# Mutating a minibinder against a TusA family sulfurtransferase

A phenylalanine sits on one helix of this site, with a cysteine and a proline in the loop just before it and charged residues nearby. The target is a TusA family sulfurtransferase from Actinomycetota, possibly a single domain of it, and the binder was a helical protein of 65 residues. All structures and binding outcomes here were computed, with no measurements behind them.

Target sequence: MDEKKCNCPFCDDETKENLSGICNPCSNELVAKYDKVLDCTGLCCPAPVFEIRKKIDEMKAGEVLLMMADDPASEEDIKAWAERTGNKLLSVNKDKDIFSFLIKKS

Starting binder: SRWRSLTAATLRRIILDPEAERDFREFRRYLEDDFGPGVVDRFFRRYRDSRRAMFRELVRLLGLQ

Co-folded model of the target and the binder:
């Protein structure tokens, strides 16, 4: 599949650089870029937040984490965690009750 | 920070000893700073009827020995 850069005015420059395939308003066929993966499916609150904190601590600034979770509370919890800790939540997607978060370590 | 080198034995005292309420409040604030007050409130509410269950889960979540 061809990869295209998202040129959507609603995505910031950092999001476009890291999520060229996931900008939903643009309907682009782009591929997400990530450096590390964390699978939190099957875990419930508060375990996913503890796991993401541990994973981010072992990463380098600028790296992108793909994190998956299926607890309905995770969307709110991870958004709040990223904002409070200064890590950037680049995207949140949901497919068949599984959330996928892309988080850039600041 | 005193919480970065926390042992399971120290956590047991903080969670289970009724005389350790100051340490308990400081520990809860530490968790709120790291994980968020909403997450921490839901956790503590879930275990409000069993301090032993709360202690065991915290040992697991924090990876303590």
């Amino acid at each position: 599949m061809d990869e295209k850069k998202c040129n959507c005015p609603f995505c910031d420059d950092e999001t476009k650089e890291n999520l060229s395939g996931i900008c939903n308003p643009c309907s682009n066929e782009l591929v997400a870029k990530y450096d590390k993966v964390l699978d939190c499916t099957g875990l419930c609150c508060p375990a996913p937040v503890f796991e993401i904190r541990k994973k981010i601590d072992e990463m380098k600034a600028g790296e992108v984490l793909l994190m998956m979770a299926d607890d309905p509370a995770s969307e709110e919890d991870i958004k709040a965690w990223a904002e409070r800790t200064g890590n950037k939540l680049l995207s949140v997607n949901k497919d068949k009750d599984i959330f996928s978060f892309l988080i850039k370590k600041s | 920070s005193r919480w970065r080198s926390l042992t399971a034995a120290t956590l047991r005292r903080i969670i289970l000893d009724p005389e350790a309420e100051r340490d308990f409040r400081e520990f809860r604030r530490y968790l709120e700073d790291d994980f968020g007050p909403g997450v921490v409130d839901r956790f503590f509410r879930r275990y409000r009827d069993s301090r032993r269950a709360m202690f065991r889960e915290l040992v697991r979540l924090l990876g303590l020995q």

The starting binder could not be placed on the target with confidence. Each design was made from the best design so far and compared with it.

## D23E

Binder Asp23, in helix 2, had no reliable contacts before it was lengthened to glutamate. The D23E variant was predicted to bind about the same. Its placement remained uncertain, and the mutation was not kept.

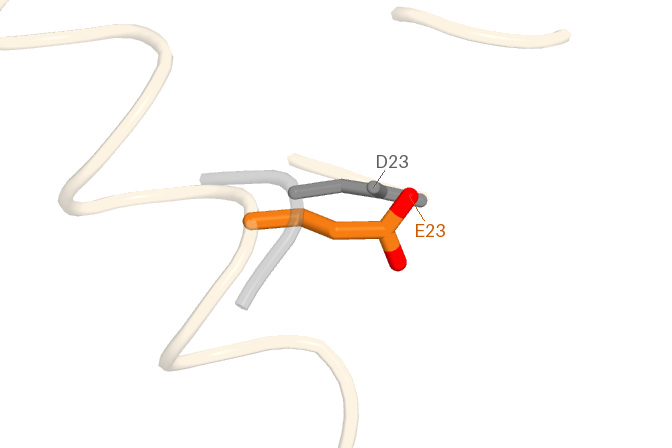
D23E, with no target residue near enough to draw; close-ups show the old side chain in gray, the new one in orange and target residues in blue. Dashes in these pictures mark polar contacts in a single prediction; the discussion ignores those that don't recur across predictions.

## R46Y

Binder Arg46, in helix 3, also without a known partner, became tyrosine. Against the starting binder, the computed outcome was negative for binding. The mutation traded a flexible cation for a neutral ring, but no dependable pose emerged to explain the result.

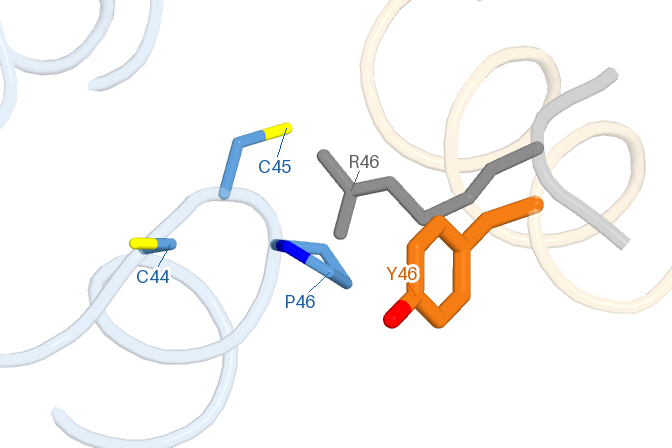
R46Y beside target Cys44, Cys45 and Pro46.

## L61P

Proline replaced binder Leu61 in helix 4, whose contacts were likewise unresolved. The complex was expected to form less readily, and the pose stayed uncertain. Proline lacks the amide hydrogen that helical hydrogen bonding needs, so it may have distorted the helix.

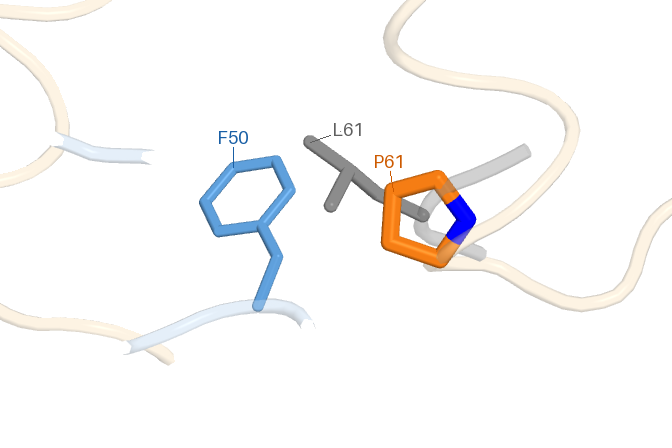
L61P near target Phe50, with the old binder laid onto the new pose.

## D34E

Binder Asp34, in helix 2, had no established partner and was changed to glutamate. Predicted affinity improved. The binder now took a defined pose, with Glu34 forming a salt bridge to target Arg53. The extra methylene probably brought the carboxylate within reach of the arginine. This became the best design so far.

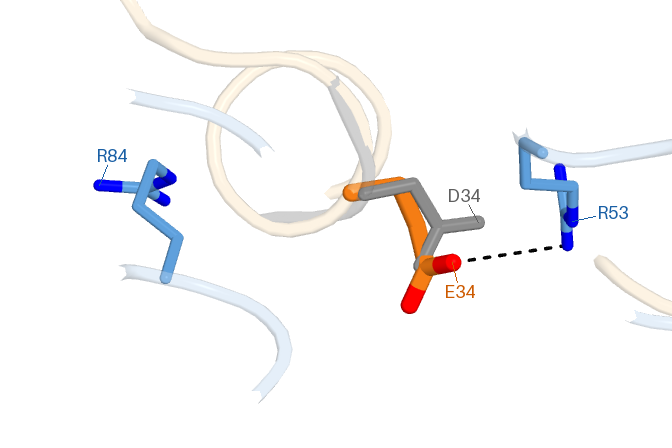
D34E with target Arg53 and Arg84.

## W3F, D17N and F35L

Binder Trp3 in helix 1 and Asp17 in a loop had no steady contacts, while Phe35 in helix 2 lay against target Val49, Phe50 and Arg53. With W3F, D17N and F35L together, predicted binding was far higher, and all three were carried forward.

Phe3 nestled against target Phe50, Arg53 and Lys54, and its backbone hydrogen-bonded to target Asp57. Leu35 kept its predecessor's partners, and Asn17 stayed off the interface. Binder Ser1 and the Arg2 backbone also bonded to Asp57, while binder Asp33 paired with target Arg84.

An unfavorable approach of binder Arg4 to target Arg53 disappeared, as did binder Tyr30's hydrogen bond to that arginine and binder Arg42's contact with target Cys45. Smaller hydrophobic side chains may have allowed closer seating, though this design could not separate the three mutations.

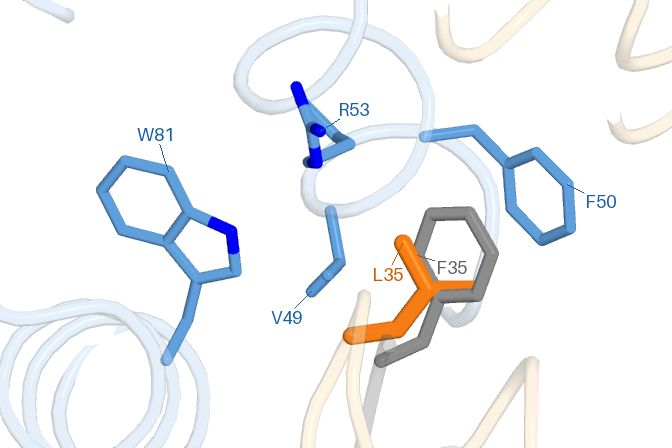
F35L among target Val49, Phe50, Arg53 and Trp81.

## F3W, F43W and L61K

Binder Phe3 touched target Phe50, Arg53 and Lys54, and Phe43 in helix 3 rested on target Pro46. Leu61 covered target Pro46, Ala47 and Phe50, with a backbone hydrogen bond to Lys54. The computed call for F3W, F43W and L61K was far worse, and the pose became unreliable. Either bulkier rings or a charge on the nonpolar patch could have been responsible.

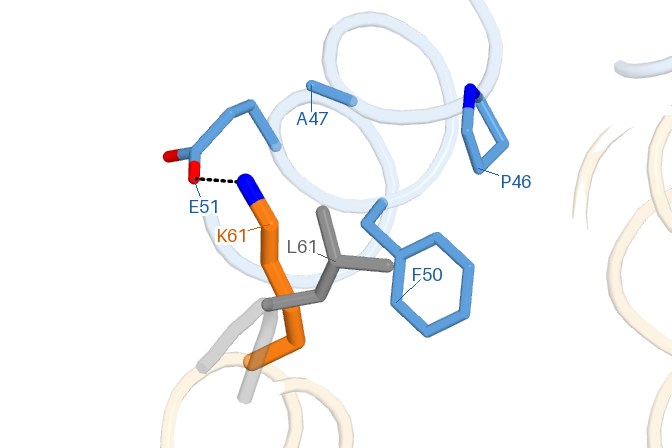
L61K with target Pro46, Ala47, Phe50 and Glu51.

## L58V

Binder Leu58, in helix 4, leaned on target Phe50 and was shortened to valine. This variant was predicted to bind much worse, with no trustworthy placement. Valine is hydrophobic too, but probably reached the ring less well, and its beta branching suits helices poorly.

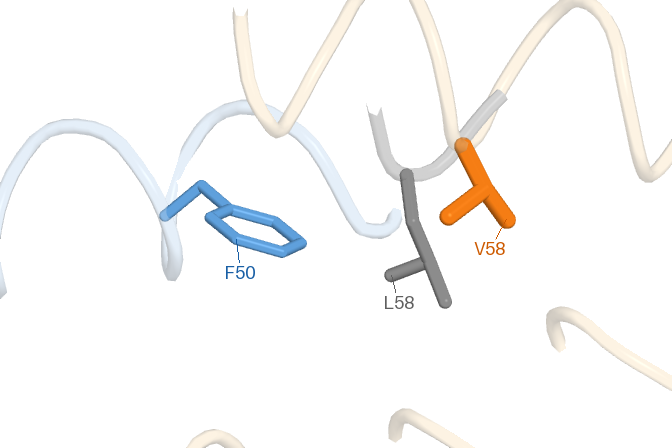
L58V next to target Phe50.

## L6R

Arginine replaced binder Leu6, a helix 1 residue with no lasting target contact. Against the best design so far, the computed outcome was strongly negative, and the defined pose was lost. Interface contacts did not explain this; the leucine may have supported the binder's own fold.

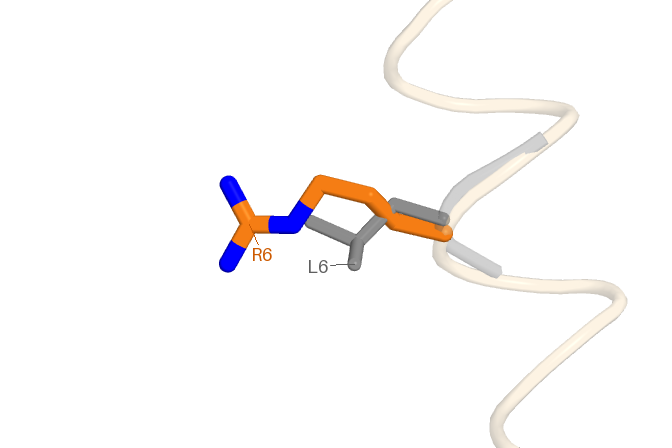
L6R laid onto the earlier design's pose, with no target residue near enough to draw.

## S1V, E34F and L61A

Binder Ser1 hydrogen-bonded to target Asp57, Glu34 engaged target Arg53 by charge and Trp81 through its backbone, and Leu61 covered the patch around target Phe50. With S1V, E34F and L61A, the complex was expected to form far less readily. No clear pose survived. A hydroxyl, a carboxylate and much nonpolar surface went at once, so no single loss could be blamed.

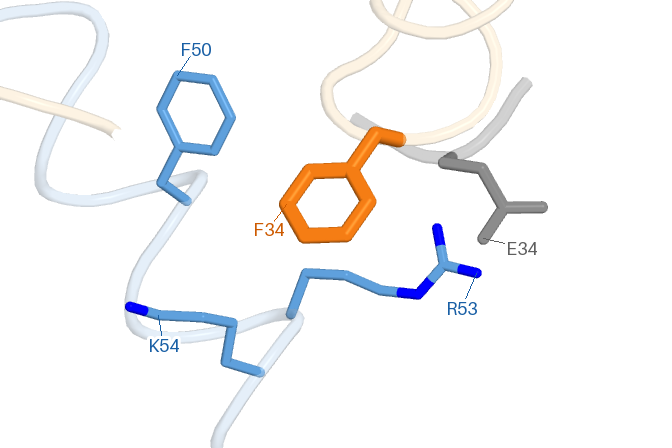
E34F near target Phe50, Arg53 and Lys54.

## S1P, D33R and V39I

Binder Ser1 bonded to target Asp57, Asp33 paired with target Arg84, and Val39 in helix 3 sat against target Pro46, Val49 and Asp77. Predicted affinity with S1P, D33R and V39I was severely compromised, and placement was uncertain. Putting an arginine opposite Arg84 was one plausible cause, alongside the missing hydroxyl and the added bulk.

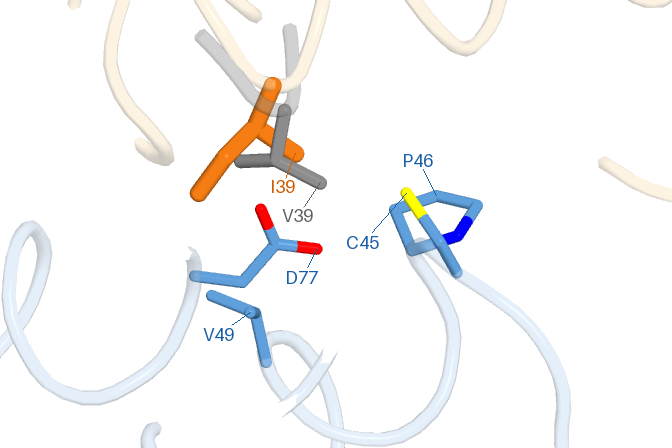
V39I with target Cys45, Pro46, Val49 and Asp77.

## D23E in the mutated binder

Binder Asp23, which had no steady target contact, was again changed to glutamate. This time predicted binding was far lower.

Glu23 also stayed clear of the target, but the binder's N-terminus rearranged. Ser1 and Arg2 lost their bonds to target Asp57, and Phe3 left target Phe50. Binder Arg4 paired with Asp57 but again approached target Arg53, to which binder Tyr30 bonded once more. The shift probably accounted for the loss, though how Glu23 caused it was unclear.

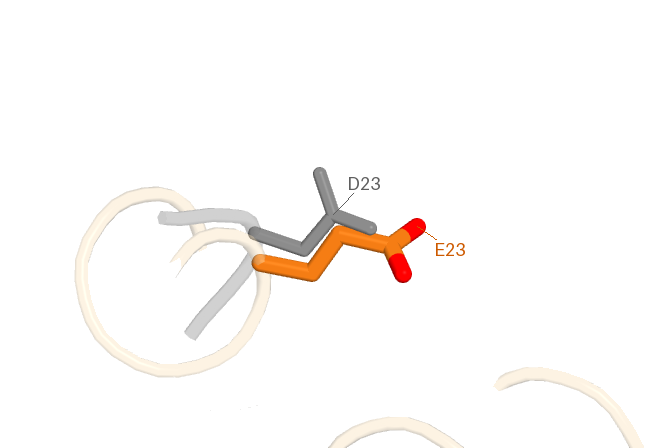
D23E, with no target residue in drawing range.

## D33E, V39A and L58Q

Binder Asp33 paired with target Arg84, Val39 touched target Pro46, Val49 and Asp77, and Leu58 met target Phe50. For D33E, V39A and L58Q, the computed call was much worse, without a dependable pose. Reduced hydrophobic packing at positions 39 and 58 was a likely factor, but the longer acid could not be excluded.

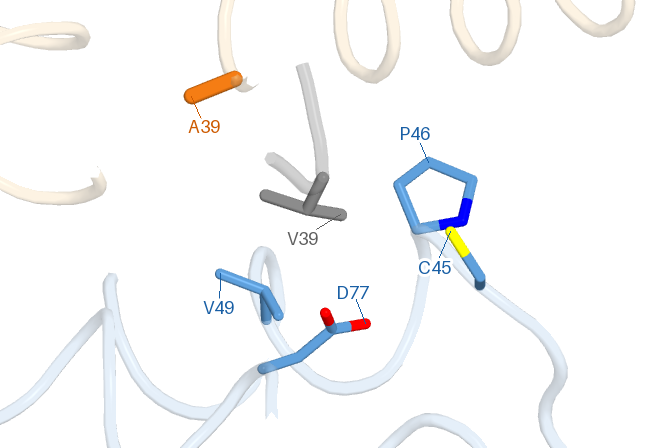
V39A laid onto the earlier design's pose, with target Cys45, Pro46, Val49 and Asp77.

## T10L

Binder Thr10, in helix 1, had no persistent target contact and became leucine. The variant was predicted to bind better and became the best design so far. Leu10 made no steady contact either, so the benefit was presumably indirect. Leucine favors helices more than threonine does and may have steadied the helix carrying Phe3.

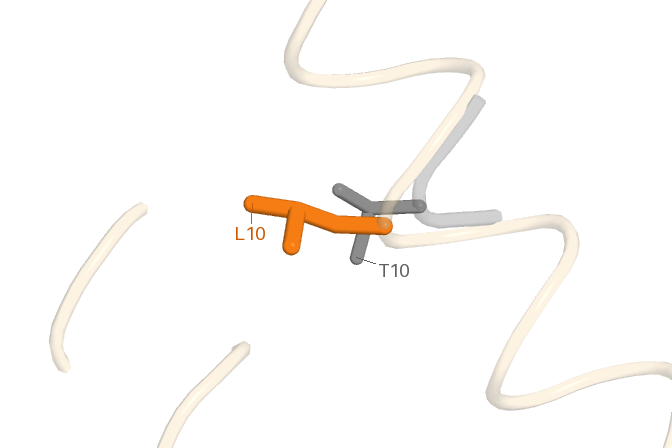
T10L, with no target residue close enough to show.

## L35F

Binder Leu35, lying against target Val49, Phe50 and Arg53, was returned to phenylalanine. The computed outcome was strongly negative for binding, and the pose became uncertain. Phenylalanine had occupied this spot earlier, so the ring could fit the target, but it apparently suited the later arrangement poorly.

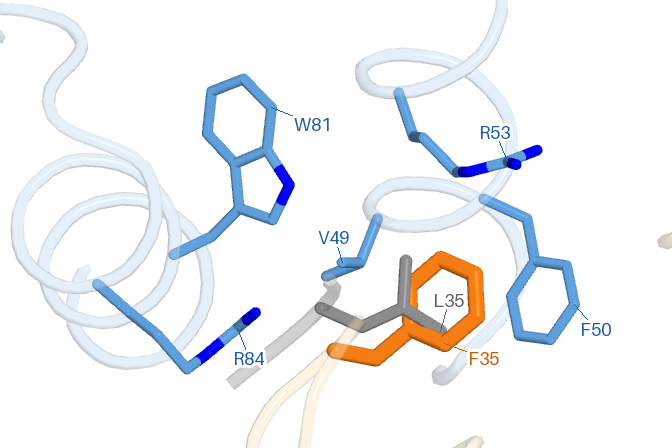
L35F among target Val49, Phe50, Arg53, Trp81 and Arg84.

## E32F, L35N and L61I

The backbone of binder Glu32 bonded to target Arg84, while Leu35 and Leu61 both touched target Phe50 and its neighbors. With E32F, L35N and L61I, the complex was expected to form much less readily, and no firm placement remained. A polar amide on a hydrophobic surface may have been costly, though none of these mutations was tested alone.

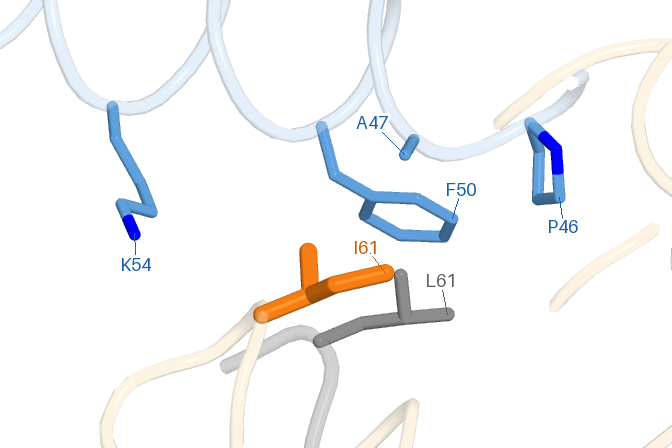
L61I with target Pro46, Ala47, Phe50 and Lys54.

## E34D

Binder Glu34, the partner of target Arg53 and Trp81, was shortened back to aspartate. Predicted affinity was badly compromised, and the pose was unresolved, as in the starting binder. Since the charge was unchanged, reach to Arg53 again seemed decisive.

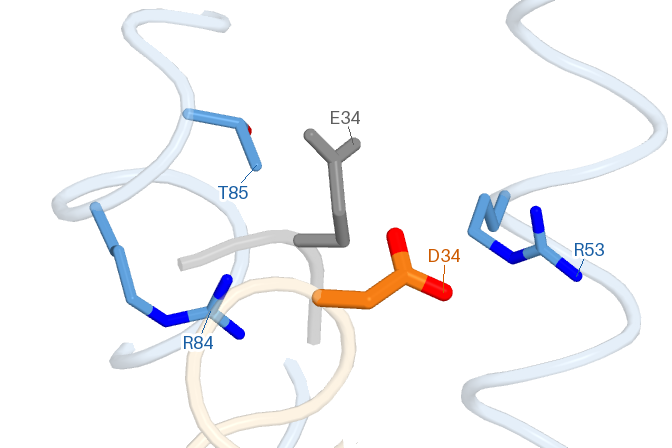
E34D near target Arg53, Arg84 and Thr85.

## V39I

Binder Val39, set against target Pro46, Val49 and Asp77, was changed to isoleucine alone. Predicted binding was much lower, with no reliable pose. One added methylene was enough, suggesting a tight space.

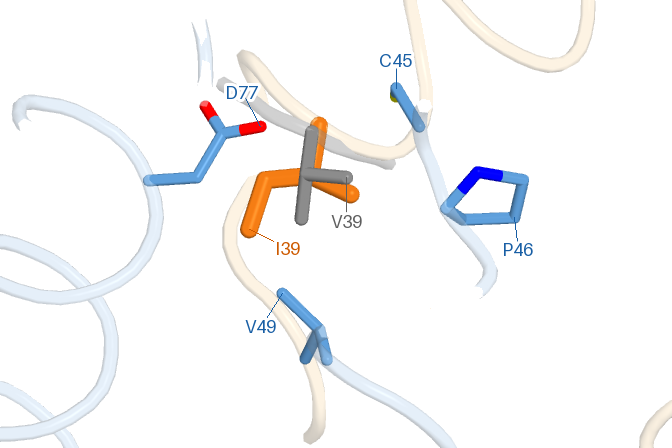
V39I beside target Cys45, Pro46, Val49 and Asp77.

## L62E

Binder Leu62, in helix 4, rested on target Phe50 and became glutamate. The computed call was far worse, and the binder could no longer be placed with confidence. A carboxylate prefers water and was probably a poor cover for the aromatic ring.

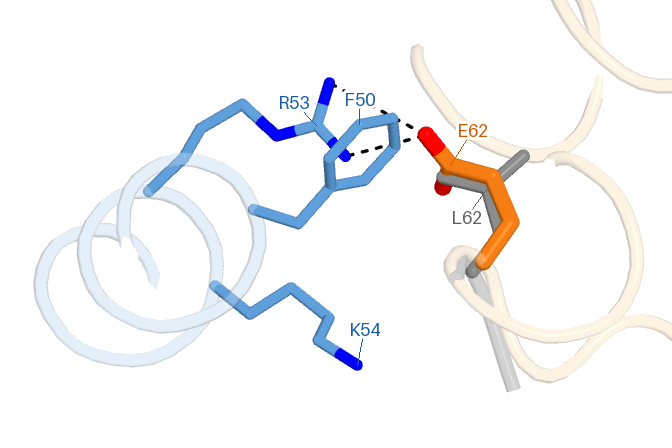
L62E near target Phe50, Arg53 and Lys54.

## What the predictions favor

The best design overall carried W3F, T10L, D17N, D34E and F35L. It had a confident modelled interface and was predicted to bind far better than the start.

Final binder: SRFRSLTAALLRRIILNPEAERDFREFRRYLEDELGPGVVDRFFRRYRDSRRAMFRELVRLLGLQ

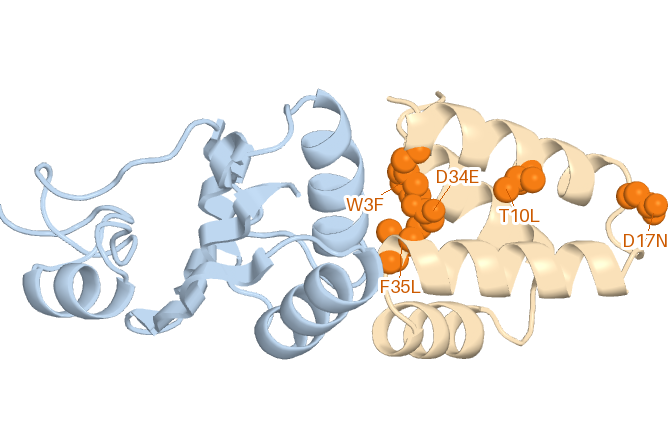
The final complex, with the target pale blue, the binder pale orange and side chains that differ from the start as orange spheres.

The predictions favored a hydrophobic collar around target Phe50, made of binder Phe3, Leu35, Leu58, Leu61 and Leu62, with Val39 and Phe43 covering target Pro46. Single mutations supported leucine at binder positions 35, 58 and 62, and valine at 39.

Around that core, the target's charges were met by complementary groups. Target Arg53 favored the reach of binder Glu34, and target Arg84 paired with binder Asp33. Target Asp77 paired with binder Arg42, while target Asp57 held the binder's N-terminus through hydrogen bonds. Binder Arg46 bonded to the backbone of target Cys45.

The predictions argued against extra bulk at binder positions 35 and 39, shorter side chains at 34 and 58, and an acid at 62. Away from the interface, they preferred leucine at 6 and 10 and, once the pose was established, aspartate at 23.